Mutating a nanobody against the RQC P-site tRNA stabilizing factor

The target is the bacterial RQC P-site tRNA stabilizing factor: MRLDKFLKVSRLIKRRTVANEACDAGRVLVNGKTAKASLNVKNGDILEIQFGNKTVKAEILDVKDTAKKDEAKELFRYL

The starting nanobody, numbered sequentially along its chain, is: QVQLVESGGGLVQAGASLRLSCAASGSIESFDLFVFGWYRQAPGKQRELVAAIFSVNDYTNYADSVKGRFTISRDRAKNMVYLQMNSLKPEDTAVYYCNFSGLPRGGGYDSWGQGTQVTVSS

Structure prediction before any mutation:
């Protein structure tokens, strides 16, 4: 699954176009490396999203094509 | 734009409780991802994160030094963010700042309140 799609499906970033732009700006890391929006992510990958002076760090638990609102919070865990 | 105003600071004795409030105004829901945080800065020290509450699932995170004593919470209807501080210690003395961090299109956004002083006497 593409990184930008996962960010949207998990609701970590509401809109896929914003997730894509955040990746292009170098604000999203996967396993410690700046990641393109097209990167395929898998279970166990470590995400970092940089905004302001905070970083959100999360582990991917389940890559699904679609998720309901209540299911989205189960696709990752905050670290 | 998001504006933040803190209140509720004061002088209290060790072991007391205090609740800080942060009134948030502006276009909070226009951000795709955002985090409210409470930071503190003691004299001569760097500003440090105390507690954060994330827009996703209202997930909360705390500094180790305040876990079990402090609770961050949010009232969406009133656009208020609270920090309940229990079992206060002299080491908790600092200026406490409310912070908003958001991820708008094309970049990050960061806003700070003016701060409210908390003084804990022994």
């Amino acid at each position: 699954m593409r990184l930008d799609k996962f960010l949207k499906v998990s609701r970590l970033i509401k809109r896929r176009t914003v997730a894509n732009e955040a990746c292009d700006a170098g604000r999203v890391l996967v396993n410690g490396k700046t990641a393109k929006a097209s990167l395929n992510v898998k279970n166990g990958d470590i995400l970092e999203i940089q905004f302001g002076n905070k970083t959100v760090k999360a582990e991917i638990l389940d890559v699904k094509d679609t998720a309901k609102k209540d299911e989205a919070k189960e696709l990752f865990r905050y670290l | 734009q998001v504006q933040l105003v803190e209140s509720g600071g004061g002088l209290v004795q060790a072991g007391a409780s205090l609740r800080l409030s942060c009134a948030a105004s502006g276009s909070i829901e226009s951000f795709d991802l955002f985090v409210f945080g409470w930071y503190r800065q003691a004299p001569g020290k760097q500003r440090e994160l105390v507690a954060a509450i994330f827009s996703v699932n209202d997930y909360t995170n705390y500094a180790d030094s305040v876990k079990g004593r402090f609770t961050i919470s949010r009232d969406r209807a009133k656009n208020m963010v609270y920090l309940q501080m229990n079992s206060l210690k002299p080491e908790d003395t600092a200026v406490y700042y409310c912070n908003f961090s958001g991820l708008p299109r094309g970049g990050g956004y960061d806003s700070w309140g003016q701060g409210t002083q908390v003084t804990v006497s022994s």

All structures and changes in binding described here are computed predictions, unconfirmed by experiment.

Q: Gly102, in the binder's CDR3, only grazes the target's Phe51. How does Gly102Leu compare with the starting design?

A: It is predicted to be tolerated, ranking about the same, and the starting design remains the current lead. The leucine finds no lasting contact and the binder shifts. Its Leu33 gains the target's Ile13 and Val18, while its Ser101 stops packing on Phe51. Such gains and losses may cancel out.

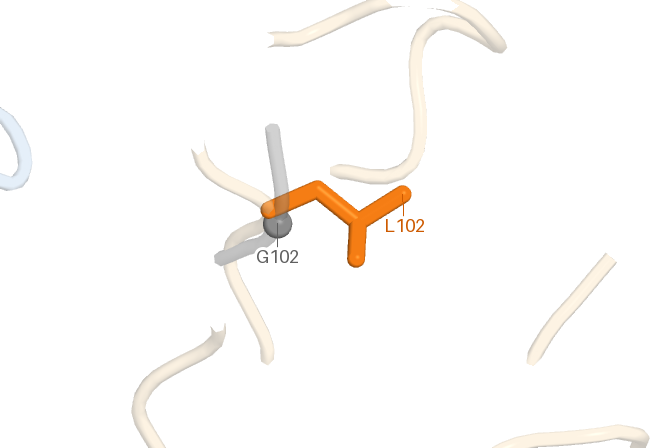
Gly102Leu, with the old binder laid onto the new pose, shows the old residue in gray and the new in orange, while target residues, blue in close-ups, are too distant to be drawn. In every panel, a dashed line is a polar contact in that particular model; a bond that most other predictions lack is treated as absent in the text.

Q: Arg105, in CDR3, forms a salt bridge with the target's Glu21 and a hydrogen bond with Thr17, and lies near the like-charged Arg15. What does Arg105Asp do?

A: It outperforms in silico and becomes the current lead. The aspartate has no steady partner in this model, and the binder's Ser101 loses its hydrogen bond to the target's Lys54. Removing a positive charge beside Arg15 probably outweighs the lost bonds.

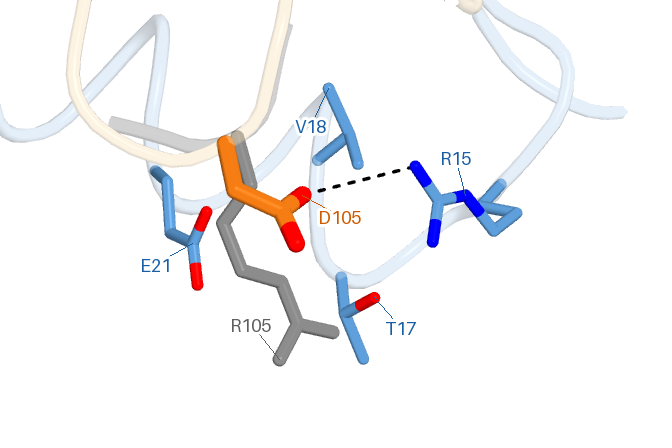
Arg105Asp is shown with target residues Arg15, Thr17, Val18 and Glu21.

Q: Leu103, in CDR3, rests against the target's helical Val18 and strand residue Phe51. How does Leu103Ser fare?

A: It ranks far worse and is dropped. The model cannot place this binder on the target with confidence. A small, polar serine presumably cannot cover the hydrophobic surface that leucine spans.

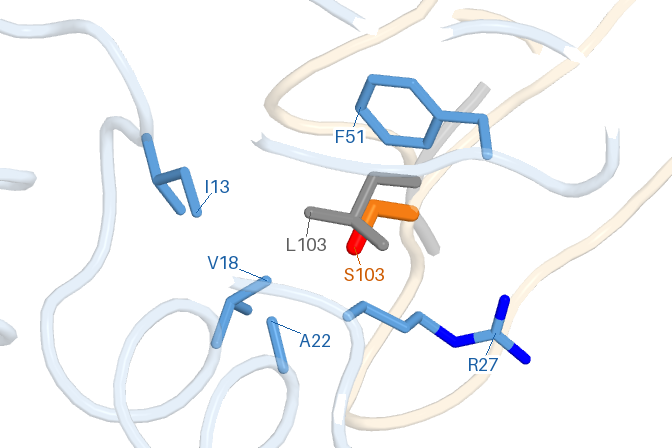
Leu103Ser is shown with target residues Ile13, Val18, Ala22, Arg27 and Phe51.

Q: Asn57, in CDR2, brushes the target's Lys73, Phe76 and Tyr78. What follows from Asn57Asp?

A: Predicted affinity is lower, so the current lead stays. The aspartate makes a salt bridge with Lys73, but the binder's neighboring Val56 loses its packing on Phe76. An exposed salt bridge often gains little over contact with water, and may not repay that loss.

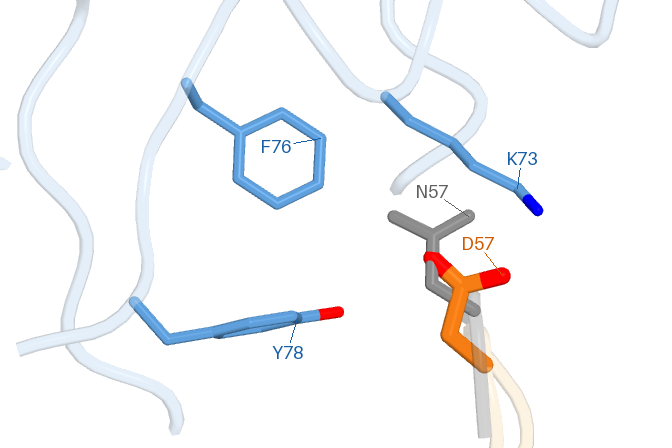
Asn57Asp is shown with target residues Lys73, Phe76 and Tyr78.

Q: Leu33, in CDR1, lies against Ile49 and Phe51 on a target strand. What is the effect of Leu33Lys?

A: It is predicted to be severely damaging and is discarded. No reliable binding arrangement emerges. Lysine would bring a charge onto a hydrophobic patch, where shedding its surrounding water is likely to be costly.

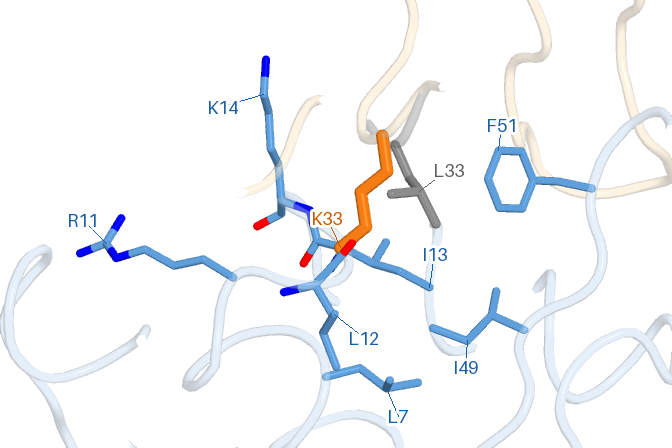
Leu33Lys, laid onto the earlier design's pose, is shown with target residues including Leu12, Ile13, Ile49 and Phe51.

Q: With Leu33 again packed against the target's Ile49 and Phe51, how does Leu33Asn do?

A: It underperforms in silico, and leucine stays. Asparagine keeps Phe51 and hydrogen-bonds to the backbone of the target's Leu12, but gives up Ile49. The polar bond seems a poor exchange for hydrophobic packing.

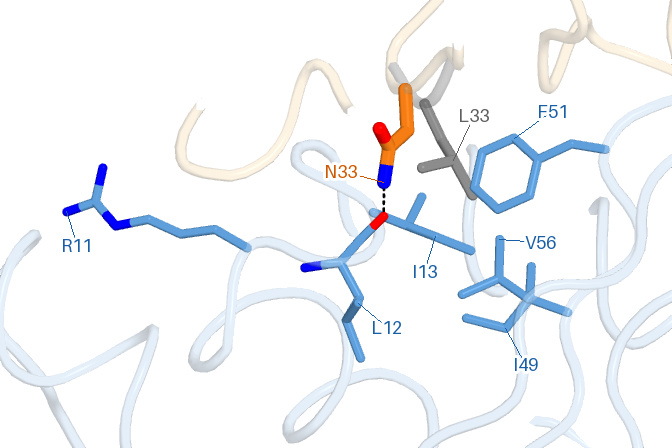
Leu33Asn is shown with target residues including Leu12, Ile49 and Phe51.

Q: Pro104, in CDR3, has no consistent contact with the target. What comes of Pro104Gly?

A: The mutation is computed to be favorable and joins Arg105Asp in the current lead. Glycine itself only skims the target's Val18. Elsewhere, the binder's Asp110 gains packing on Gly52 and a hydrogen bond to the backbone of Asn53, and its Phe54 meets Tyr78. Proline restricts the backbone, so replacing it may let CDR3 settle more closely against the target.

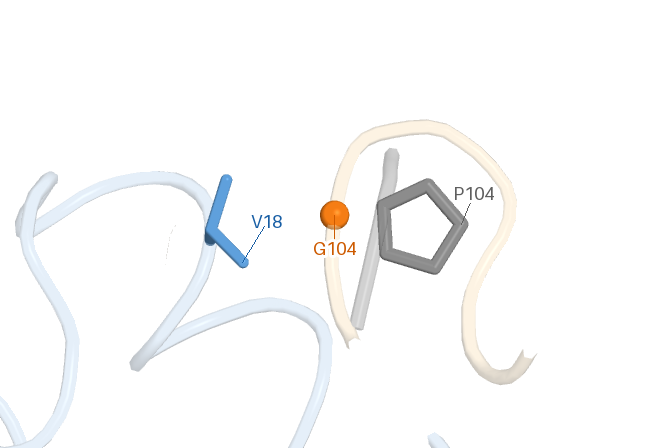
Pro104Gly is shown with target residue Val18.

Q: Phe34, in CDR1, makes only glancing contact with the target's Phe51. How does Phe34Gly rank?

A: It ranks far worse and is set aside. The complex can no longer be modelled with confidence, which so light a contact does not explain. The ring may support the binder's own loop, holding neighbors such as Leu33 in place.

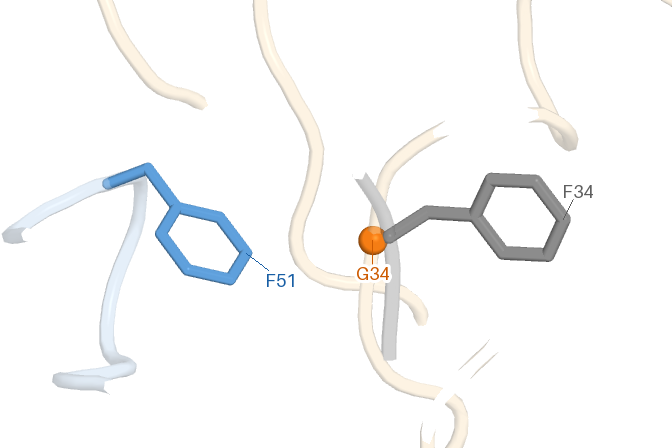
Phe34Gly, laid onto the earlier design's pose, is shown with target residue Phe51.

Q: In the current lead, the binder's Asn57 leans on Lys73, in a target helix. What happens with Asn57Arg?

A: The mutation is computed to be unfavorable, and asparagine stays. Arginine packs on Lys73 and Phe76 and hydrogen-bonds to the Lys73 backbone, while the binder's Val56 loses the target's Arg11. Both charges tried at position 57 do worse, and each costs Val56 a contact, so neutral asparagine may simply disturb this loop less.

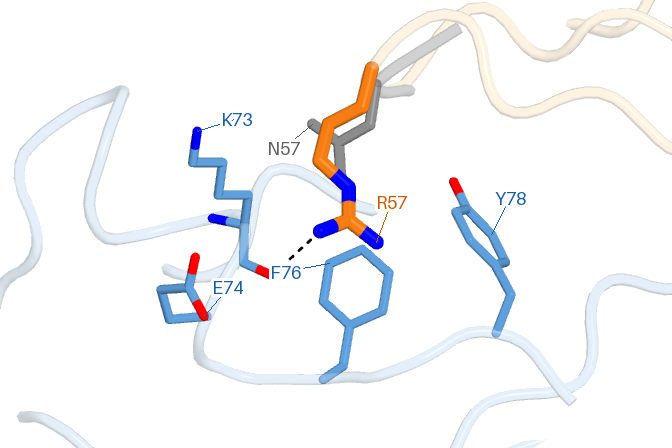
Asn57Arg is shown with target residues Lys73, Glu74, Phe76 and Tyr78.

Q: Asp110, in CDR3, sits against the target's Gly52–Asn53 loop and hydrogen-bonds to the Asn53 backbone. What does Asp110Thr bring?

A: Predicted affinity is lower, and the mutation is not kept. Threonine hardly reaches the loop and the backbone bond disappears. The binder's Tyr39 gains a hydrogen bond to Asn53, but its Asn99 loses one to Lys54. Aspartate's carboxylate seems better placed to hold this turn.

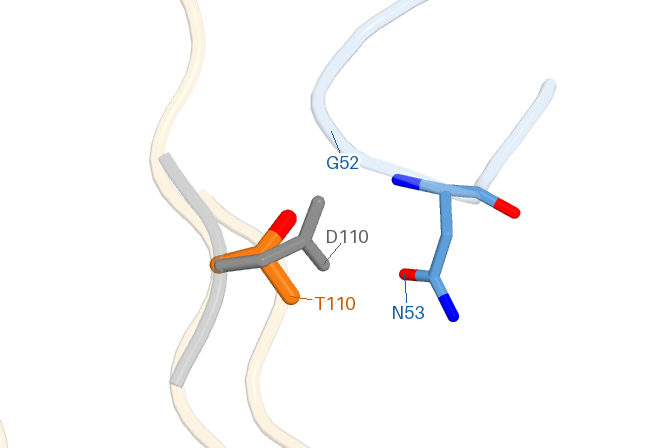
Asp110Thr is shown with target residues Gly52 and Asn53.

Q: The binder's Gly102 still lies at the fringe of the target's Phe51. How does Gly102Phe perform?

A: It underperforms by a wide margin in silico, so glycine stays. The new ring scarcely meets Phe51, and the binder's Val56 loses the target's Arg11 and Leu12, although its Leu103 gains Val18. The contacts do not clearly explain so large a drop. Leucine was tolerated here in the starting design, so the rigid ring, or the since-altered CDR3, may matter more than the loss of glycine.

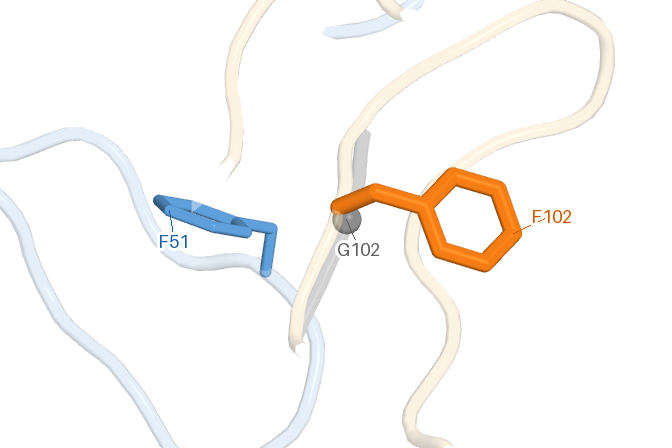
Gly102Phe is shown with target residue Phe51.

Q: The binder's Leu33 continues to cover the target's Ile49 and Phe51. What is predicted for Leu33Arg?

A: It ranks worse and is not carried forward. Arginine packs on the target's Lys14 and Phe51 and hydrogen-bonds to the Arg11 backbone, but loses Ile49. As with asparagine, a backbone bond apparently cannot replace leucine's fit, and the added charge sits among basic target residues.

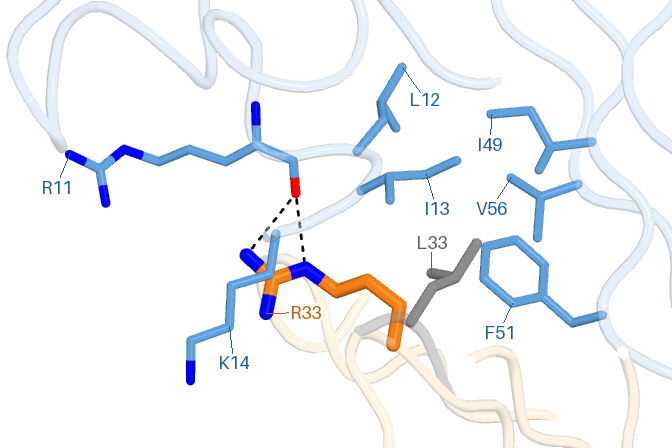
Leu33Arg is shown with target residues including Arg11, Lys14, Ile49 and Phe51.

Q: The binder's Asp110 touches the target's Gly52 and bonds to the Asn53 backbone. Where does Asp110Glu rank?

A: Far worse, leaving the current lead unchanged. Glutamate still packs on Asn53 and hydrogen-bonds to it, but loses Gly52 and the backbone bond. Hydrogen bonds from the binder's Asn99 to Lys54 and Ser101 to Asn53 also vanish. Since the charge is unchanged, the extra length probably misplaces the carboxylate. Together with threonine, this suggests that exact geometry matters here.

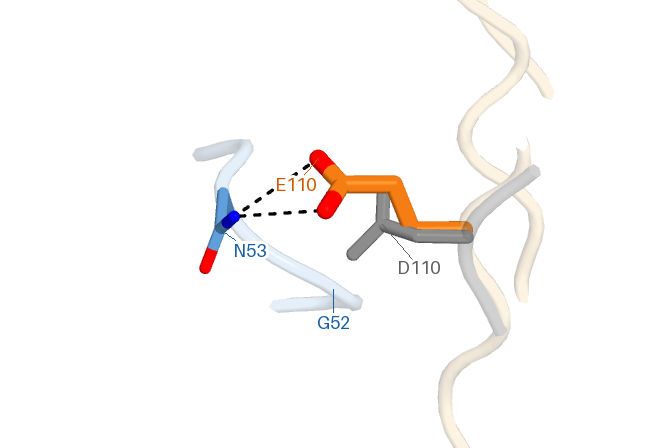
Asp110Glu is shown with target residues Gly52 and Asn53.

Q: Val35, in CDR1, presses on the target's strand residues Phe51 and Lys54. What does Val35Glu do?

A: It is predicted to be tolerated, with no clear change, so the current lead stands. Glutamate keeps Phe51 but neither packs on Lys54 nor forms a salt bridge with it. The binder's Leu33 trades Ile49 for Ile13, and its Phe54 gains Phe51. These exchanges may balance, and valine itself appears dispensable.

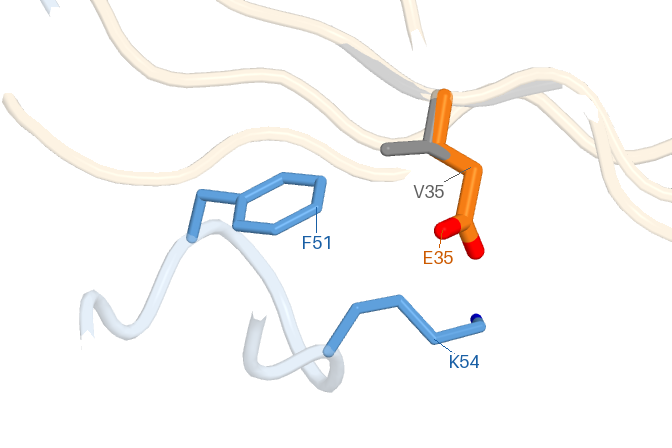
Val35Glu is shown with target residues Phe51 and Lys54.

Q: Starting again from the binder's Val35, packed on the target's Phe51 and Lys54, how does Val35Ala fare?

A: It is predicted to be strongly advantageous and enters the current lead. Alanine keeps both contacts. The binder's Asp32 gains a backbone-to-backbone hydrogen bond with Lys14, its Ala52 reaches Lys54 and its Phe54 moves from Tyr78 to Phe51, though its Tyr39 loses a hydrogen bond to Lys54. The smaller side chain probably lets the surfaces sit closer, which the longer glutamate would not allow.

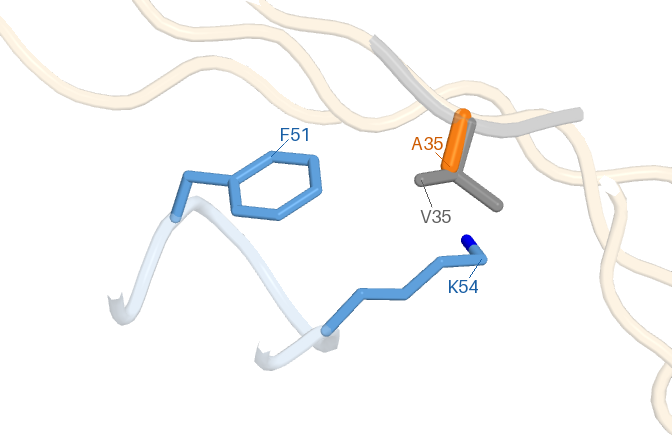
Val35Ala is shown with target residues Phe51 and Lys54.

Q: The binder's Leu33 now contacts the target's Ile49, Phe51 and Val56. What is the result of Leu33Phe?

A: Predicted affinity is much lower, and leucine is retained. The ring keeps Phe51 and Val56 but misses Ile49. The binder's Leu103 also loses Val18 and Phe51, and its Ala52 loses Lys54. Hydrophobicity alone seems insufficient, as the bulkier ring may prop the interface open.

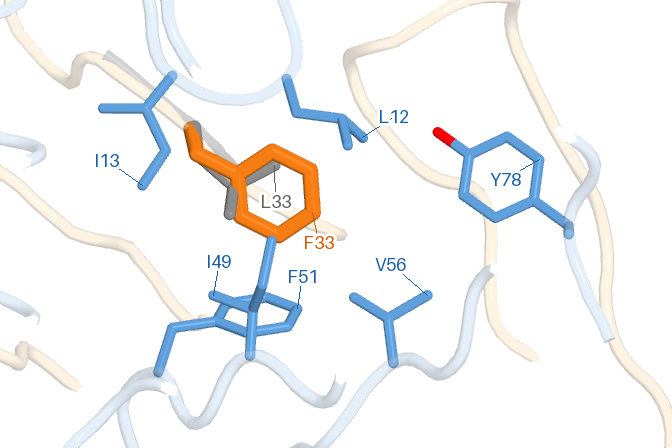
Leu33Phe is shown with target residues including Ile49, Phe51 and Val56.

The best design overall is Val35Ala + Pro104Gly + Arg105Asp. It ranks far better than the start, and its interface is predicted with confidence. Its sequence is: QVQLVESGGGLVQAGASLRLSCAASGSIESFDLFAFGWYRQAPGKQRELVAAIFSVNDYTNYADSVKGRFTISRDRAKNMVYLQMNSLKPEDTAVYYCNFSGLGDGGGYDSWGQGTQVTVSS

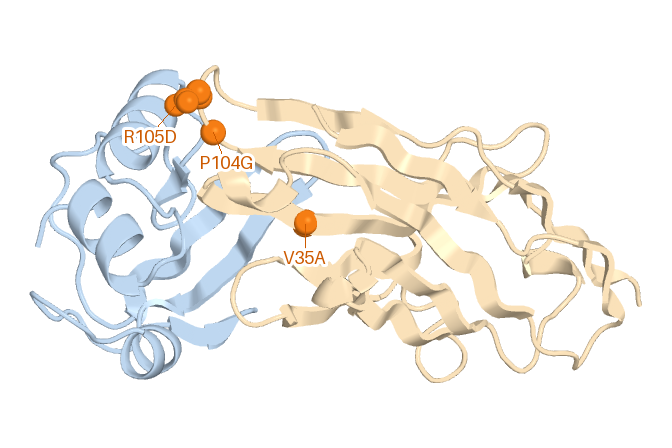
The final complex shows the target in pale blue, the binder in pale orange and the side chains that differ from the start as orange spheres.

The predictions favor a binder centered on the target's Phe51 and the hydrophobic residues around it. Leucine at binder position 33 covers Ile49, Phe51 and Val56, and leucine at 103 covers Ile13, Val18 and Phe51. A small alanine at 35 sits against Phe51 and Lys54. Phenylalanine at 34 and glycine at 104 appear to help indirectly, through loop support and flexibility.

Around this core, the models favor acidic side chains near the target's Arg15, where the binder's Asp32 and Asp105 both form salt bridges in the final design. Aspartate at 110 suits the target's Gly52–Asn53 turn, the binder's Asn99 and Ser101 hydrogen-bond to Lys54, and neutral asparagine is preferred at 57, beside Lys73.

The predictions argue against polar, charged or aromatic replacements at 33, serine at 103, glycine at 34 and phenylalanine at 102. They also disfavor either charge at 57, arginine at 105, and threonine or glutamate at 110. On this target, a new hydrogen bond or salt bridge is not expected to help when it costs the surrounding fit.